Client: The target is a bacterial HTH marR-type domain-containing protein: MSKPLTEMVELIFEYYPRVRKSFRNLVSIKDVPISMTQLTCLNILDKNEYLSMTELANDLNMSNQQLTKVVDVLVGFDMAERYVDPNNRRKICAKVTPHGRETLAALKSEVNRKLTFVLRKASDEDVDKLYESINCFAVFFGYDKD

The starting minibinder is: SLKFFFQPGNPLAPLAFFYELARKGMEYLKEIDEDESLSEEEKEEMKREFKKFMRKLIMALMFDLMMGQ

Predicted complex (target, then binder):
């Protein structure tokens, strides 16, 4: 197996558990009582003014049954609400509430504070490498003319 | 080089991880291009399939981070 492929496997096995822990710590807010799955759902609702439950389930790659449980929790915390599509009585949609939006804003502010603190300690070389990540991702996620 | 970002509790570890993963992928694309045993058609097909694999891998790992499961 080629050296780059071997190093990719090693990178995943050696560092990914630390990455998961660091990500969970990064996105946690003191006294926010919802899970990462619930936060992800809320963030999608905030970015897409309103979505049907089916569209939301597809976006989250989960069953409608699983999504109902996630949305129930958000509704219980007054972070999201359901409503009936005025043009289709059988179409249930969800949207973020003002409290849900405030919770997301607090999360984004805390994430920015944590990242800024670490970036002030990083060397200019390390910061430049992170900036270069845009080019690396463009190789794999850019426009495909084929 | 990016080991600073992998220290415990560093909030930049996710960015550093995906950067290093993508960079190793680019090194493999270069290895394909430099393989004299491959025709140009074979190189293009292998690179196309590897880019598809890399997109799927990165998306699966990002989904795992966001969903927590």
């Amino acid at each position: 197996m080629s050296k780059p492929l071997t190093e990719m496997v090693e990178l995943i096995f050696e560092y990914y558990p630390r990455v998961r822990k660091s990500f969970r710590n990064l996105v946690s807010i003191k006294d926010v009582p919802i899970s990462m799955t619930q936060l992800t759902c809320l963030n999608i609702l905030d970015k897409n003014e309103y979505l049907s439950m089916t569209e939301l389930a597809n976006d989250l790659n989960m069953s409608n049954q699983q999504l109902t449980k996630v949305v129930d929790v958000l509704v219980g915390f007054d972070m999201a609400e359901r409503y009936v599509d005025p043009n289709n009585r059988r179409k249930i949609c969800a949207k973020v509430t003002p409290h849900g939006r405030e919770t997301l804003a607090a999360l984004k502010s805390e994430v920015n504070r944590k990242l800024t603190f670490v970036l002030r300690k990083a060397s200019d070389e390390d910061v430049d490498k992170l900036y270069e990540s845009i080019n690396c991702f463009a190789v794999f996620f850019g426009y495909d003319k084929d | 080089s990016l080991k600073f970002f992998f220290q415990p509790g560093n909030p930049l570890a996710p960015l550093a991880f995906f950067y290093e993963l993508a960079r190793k992928g680019m090194e493999y694309l270069k290895e394909i291009d430099e393989d004299e045993s491959l025709s140009e058609e074979e190189k293009e097909e292998m690179k196309r399939e590897f880019k598809k694999f890399m997109r799927k891998l990165i998306m699966a790992l990002m989904f795992d981070l966001m969903m927590g499961q």

Consultant: All structures here are modelled, so every effect on binding is a prediction rather than a measurement.

Client: What is the net effect of L65Y on binding?

Consultant: Leu65, in the binder's second helix, rests against target Val19, Arg20 and Phe23. The prediction is a large net loss. No reliable bound arrangement emerges, so new contacts are unknown, but tyrosine may be too bulky or polar for this patch.

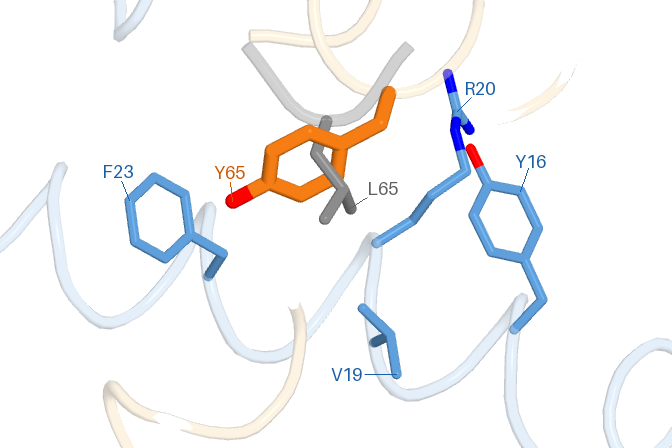
L65Y beside target Tyr16, Val19, Arg20 and Phe23, with the old side chain gray, the new one orange and target residues blue. Throughout, dashed lines are the polar contacts of just the one model drawn; the text goes by what most predictions agree on, which may be fewer bonds.

Client: Explain what S1E, F5S, Y28I and L61D do together.

Consultant: Binder Ser1 grazes target Asp126 and Lys129, Phe5 touches Ala122, Asp126 and Leu130, Tyr28 meets Ser2 and Leu5, and Leu61 contacts Tyr16. The set greatly impairs predicted binding. The binder's placement becomes uncertain; losing hydrophobic side chains at 5 and 61 is one plausible cause.

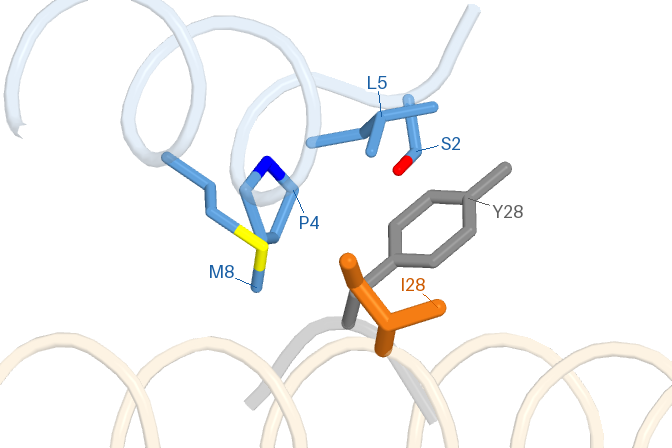
Y28I near target Ser2, Pro4, Leu5 and Met8.

Client: Do F4W, F6P, E31L and L65F give the target a stronger partner?

Consultant: Binder Phe4 touches target Val118, Lys121 and Ala122, Phe6 meets Tyr15, Glu31 hydrogen-bonds to Ser2, and Leu65 covers the Phe23 patch. No, the modelled partner is weaker. Trp4 shifts to target Lys129, Pro6 makes a backbone hydrogen bond to Tyr15, Leu31 meets Pro4, and Phe65 adds Tyr16 and Arg24. The rearranged opening loop may contribute.

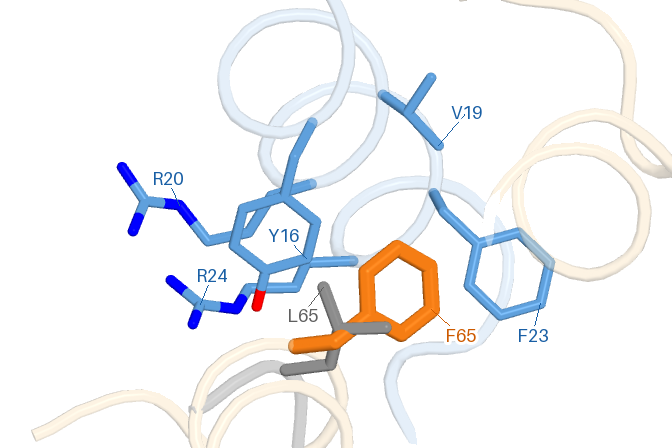
L65F with target Tyr16, Val19, Arg20, Phe23 and Arg24, the old binder overlaid on the new pose.

Client: I only have budget for improvements. Does F17Y with K24Q, L61V and L65R qualify?

Consultant: Binder Phe17 sits among target Leu11, Ile12, Tyr16 and Val19, Lys24 forms a salt bridge with Glu7, and the leucines meet Tyr16 and the Phe23 patch. It doesn't; predicted binding drops sharply. There is no dependable complex to inspect, though Gln24 gives up a charge and Arg65 could repel target Arg20.

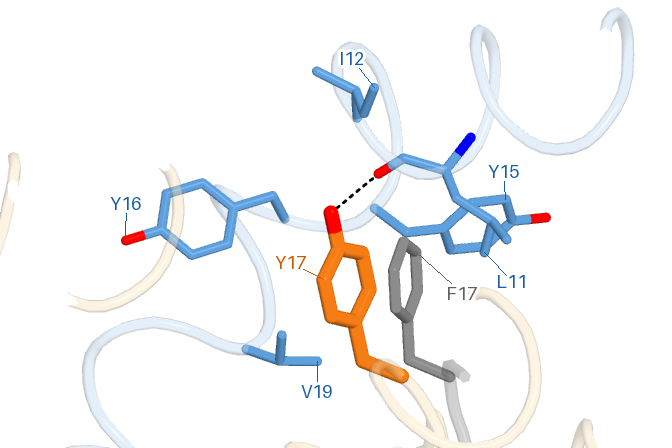
F17Y among target Leu11, Ile12, Tyr15, Tyr16 and Val19.

Client: Is N10S deleterious?

Consultant: Asn10, in the binder's opening loop, makes a backbone hydrogen bond to target Ser22. No, the mutation is predicted to be advantageous, and this becomes the running best. Ser10 keeps that bond, while distant binder Met66 and Met67 gain contact with target Thr40. The local contacts don't explain the gain.

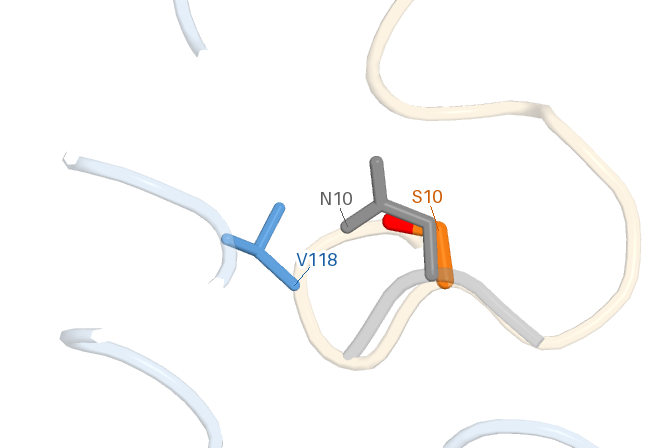
N10S with target Val118.

Client: What is the net effect of adding L12S and E20F?

Consultant: In the first helix, binder Leu12 nestles against target Leu115, Val118 and Leu119, and Glu20 touches Leu11. A net loss is expected. Phe20 still reaches target Leu11, but Ser12 has no lasting contact, suggesting that serine is too small and polar for that hydrophobic cluster.

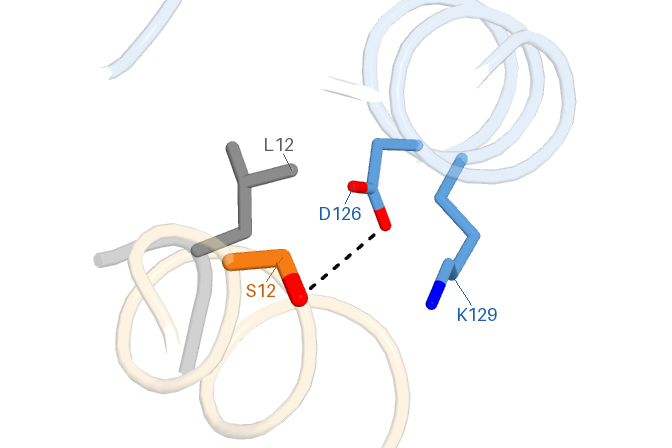
L12S with target Asp126 and Lys129, the old binder overlaid on the new pose.

Client: Explain what M26I does.

Consultant: Binder Met26 lies against target Cys136, Val139 and Phe140. Predicted binding is essentially unchanged, so the running best stands. Isoleucine touches the same residues, and either hydrophobic shape seems to serve.

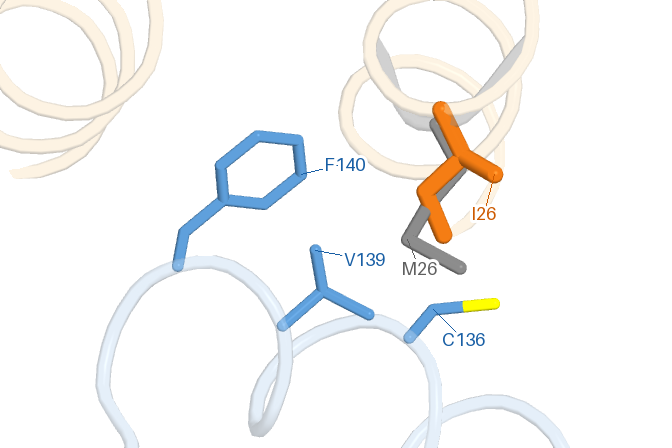
M26I against target Cys136, Val139 and Phe140.

Client: Does F18Q make a stronger partner?

Consultant: Phe18, in the binder's first helix, contacts target Phe137. No, a far weaker one is predicted. Gln18 still reaches that ring, but an amide probably replaces aromatic packing poorly. Binder Leu15 also loses target Leu130, and backbone bonds to target Thr37 and Thr40 disappear.

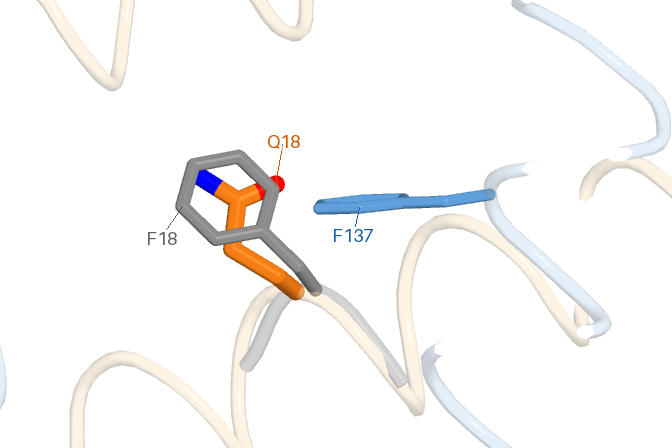
F18Q beside target Phe137.

Client: Does L15N with L29S, M59I and L65P earn a place in my budget?

Consultant: Binder Leu15, Leu29 and Met59 touch target Leu130, Phe140 and Phe141 respectively, and Leu65 covers the Phe23 patch. It doesn't; computed binding falls steeply. No trustworthy placement results. Polar residues may weaken the hydrophobic face, and proline may distort the second helix.

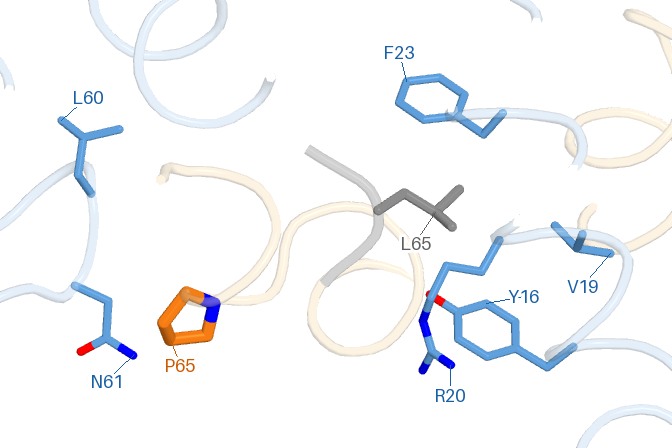
L65P overlaid on the earlier pose, with target Tyr16, Val19, Arg20, Phe23, Leu60 and Asn61.

Client: Is F6E with L65V deleterious?

Consultant: Binder Phe6 leans on target Tyr15, and Leu65 on Tyr16, Val19, Arg20 and Phe23. Yes, severely so in the prediction. Glu6 finds no stable partner, and the shorter Val65 loses target Arg20. Either loss of packing could matter.

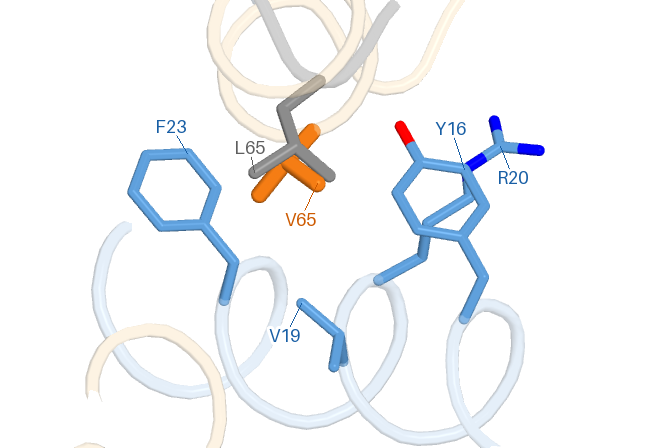
L65V near target Tyr16, Val19, Arg20 and Phe23.

Client: What is the net effect of P14F and M66A?

Consultant: Binder Pro14 touches target Val19 and Phe23, and Met66 meets Thr40. A net loss is predicted. Phe14 trades target Val19 for Leu26, while Ala66 keeps only the backbone bond to Thr40. Added bulk at one site or lost packing at the other could be responsible.

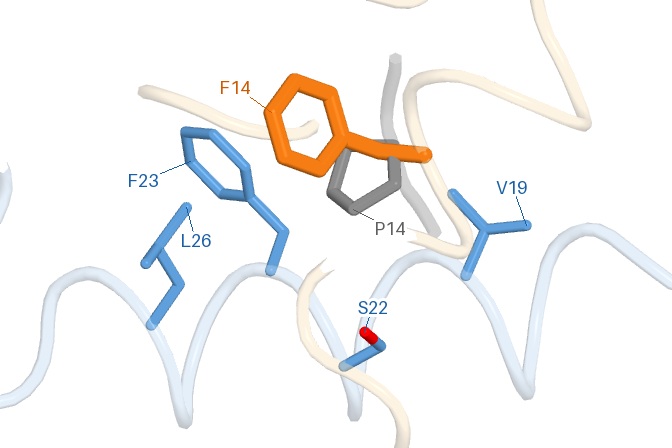
P14F with target Val19, Ser22, Phe23 and Leu26.

Client: Explain what M26I does when paired with F63Y.

Consultant: Binder Met26 contacts target Cys136, Val139 and Phe140, while Phe63, in the second helix, only brushes Asp59. The pair enhances predicted binding, and both join the running best. Ile26 keeps those contacts, and Tyr63 settles against target Asn61. Since M26I alone is neutral, tyrosine probably drives the gain, its hydroxyl perhaps suiting this polar edge.

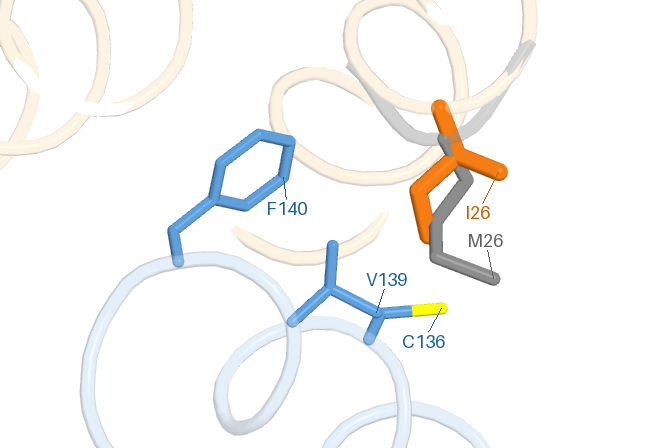
M26I beside target Cys136, Val139 and Phe140.

Client: Do F5K, Y19M, K51Y and G68D yield a stronger partner?

Consultant: Binder Phe5 touches target Ala122, Asp126 and Leu130; Tyr19 hydrogen-bonds to Glu132 and touches Ser133 and Cys136; Lys51 meets Phe140; and Gly68 has a backbone bond to Arg24. No, a much weaker one is expected. Tyr51 adds target Val139 and Asp68 moves to Thr37, but Lys5 disengages and Met19 retains only Ser133. Losing both original aromatic rings plausibly outweighs the additions.

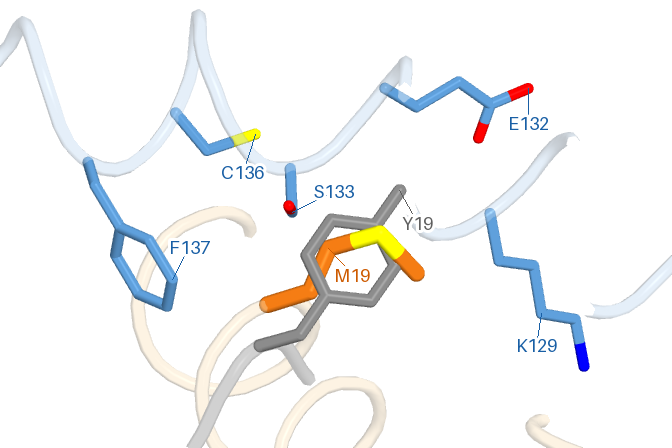
Y19M with target Lys129, Glu132, Ser133, Cys136 and Phe137.

Client: Does R55Y qualify as an improvement?

Consultant: Binder Arg55 lies along target Phe140 and Phe141, hydrogen-bonding to the former's backbone. It doesn't; predicted binding is flat, so arginine stays. Tyr55 keeps only target Phe141, perhaps offset by binder Leu15 reaching target Phe137.

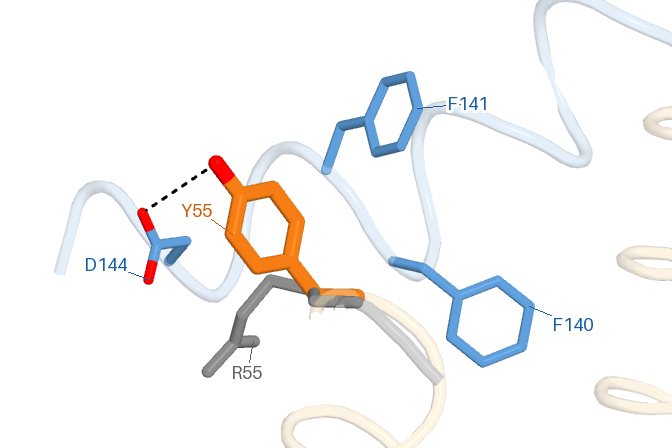
R55Y near target Phe140, Phe141 and Asp144.

Client: Is R55Y deleterious alongside D64W, M66W and Q69E?

Consultant: Binder Arg55 meets those same phenylalanines. Asp64 hydrogen-bonds to target Tyr16 and pairs with Arg20, Met66 contacts Phe23 and Thr40, and Gln69 makes backbone bonds to Arg20 and Arg24. Yes, the set is deleterious in the model. Trp66 adds target Met36, but Trp64 and Glu69 hardly engage. The lost polar bonds, including the salt bridge, are a likely cost.

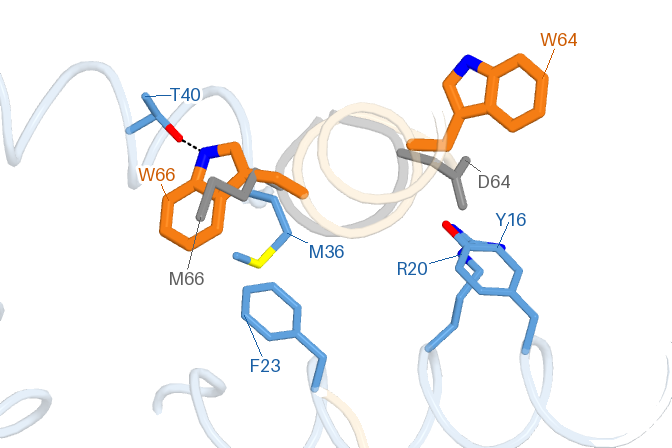
M66W and D64W with target Tyr16, Arg20, Phe23, Met36 and Thr40.

Client: What is the net effect of P8K, E20M, K30E and K56E?

Consultant: Of these binder residues, only Glu20 steadily touches the target, at Leu11. A net gain is predicted, and all four enter the running best. Met20 keeps that contact and may suit leucine better than a charged residue does. The others remain unengaged, although this round cannot exclude effects of their charges.

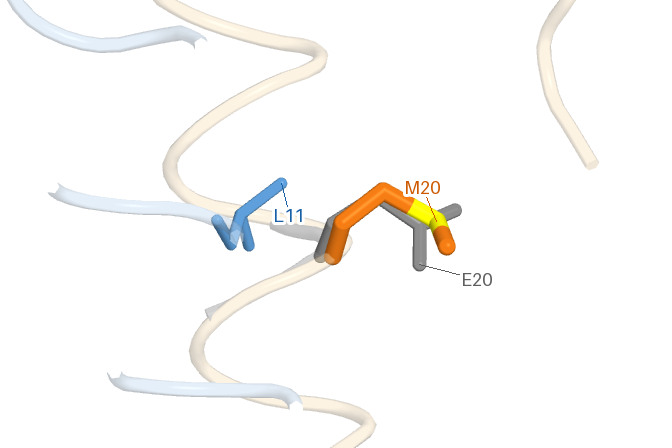
E20M beside target Leu11.

Client: Explain what F50W does.

Consultant: Phe50, in the binder's second helix, rests on target Leu5 and Met8. The mutation impairs predicted binding. Trp50 keeps both contacts, but binder Ala22 loses target Phe140, so the larger ring may disturb neighbouring packing.

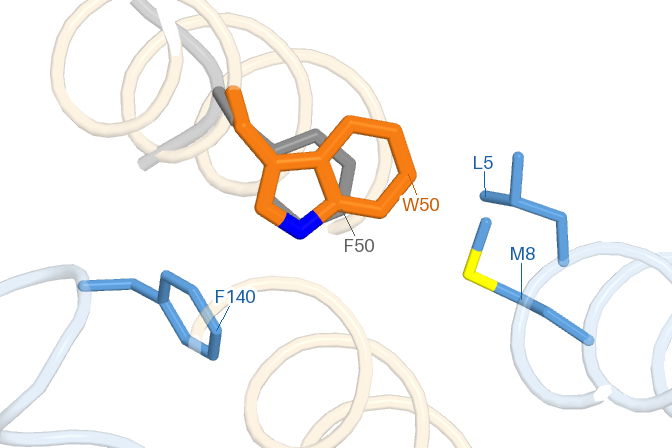
F50W with target Leu5, Met8 and Phe140.

Client: Does M46K give a stronger partner?

Consultant: Binder Met46 has no persistent target contact. No, the modelled partner is equivalent, and methionine stays. Lys46 also sits off the interface, which probably explains the tolerance.

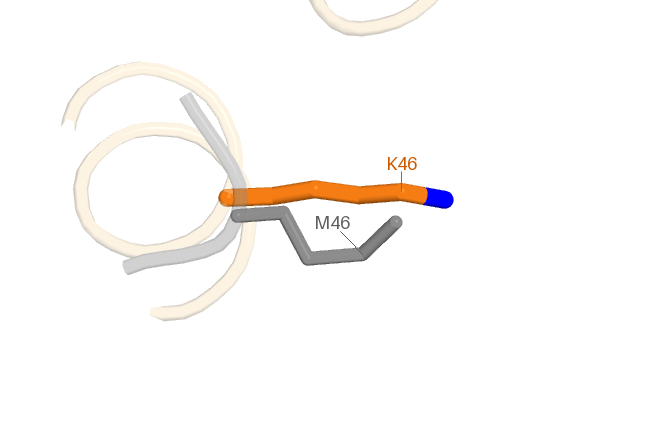
M46K, with no target residue close enough to draw.

Client: Is I26M with M67L worth my budget?

Consultant: Binder Ile26 touches target Cys136, Val139 and Phe140; Met67, in the tail, contacts Thr37, Thr40 and Leu60, with a backbone bond to Arg24. It isn't; predicted binding goes down. Packing partners persist, but Leu67's backbone bond switches to target Thr37, and binder Gly68 loses its bond to target Met36. Given the earlier tolerance at 26, a shifted tail seems the likelier cause.

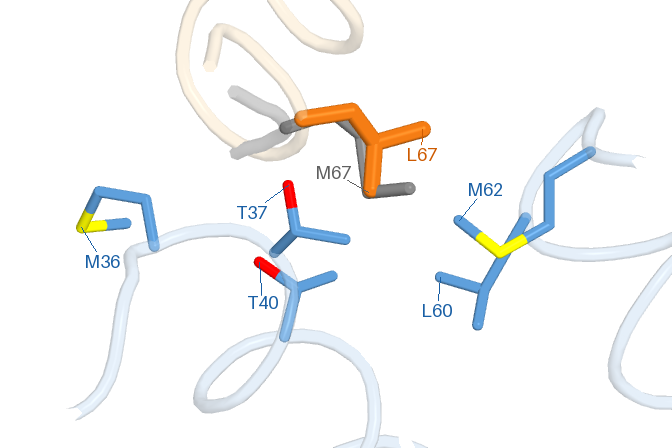
M67L among target Met36, Thr37, Thr40, Leu60 and Met62.

Client: Which design is best overall?

Consultant: The one carrying P8K, N10S, E20M, M26I, K30E, K56E and F63Y, with a confidently modelled interface and far better predicted binding than the start: SLKFFFQKGSPLAPLAFFYMLARKGIEYLEEIDEDESLSEEEKEEMKREFKKFMRELIMALMYDLMMGQ

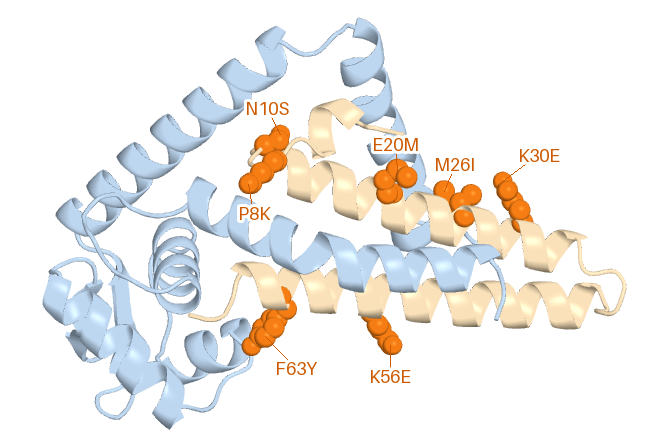
The whole final complex, target pale blue and binder pale orange, with side chains that differ from the start as orange spheres.

Client: What does this target want from a binder?

Consultant: The predictions favor a broad hydrophobic face. Single mutations support binder Phe18 over glutamine against target Phe137, Leu65 over tyrosine at the Phe23 patch, and Phe50 over tryptophan against Leu5 and Met8.

Combined mutations, less conclusively, favor the binder's aromatic loop at 4 to 6, Leu12, and methionines at 20 and 67. They also favor matched polar groups: binder Tyr19 with target Glu132, Asp64 with Tyr16 and Arg20, and Tyr63, which finally hydrogen-bonds to the target backbone at Leu60 and Asn61. Serine is preferred to asparagine at binder position 10, while 26 accepts methionine or isoleucine.

The predictions argue against making hydrophobic anchors polar or charged, enlarging side chains that already fit, and trading paired polar groups for bulk.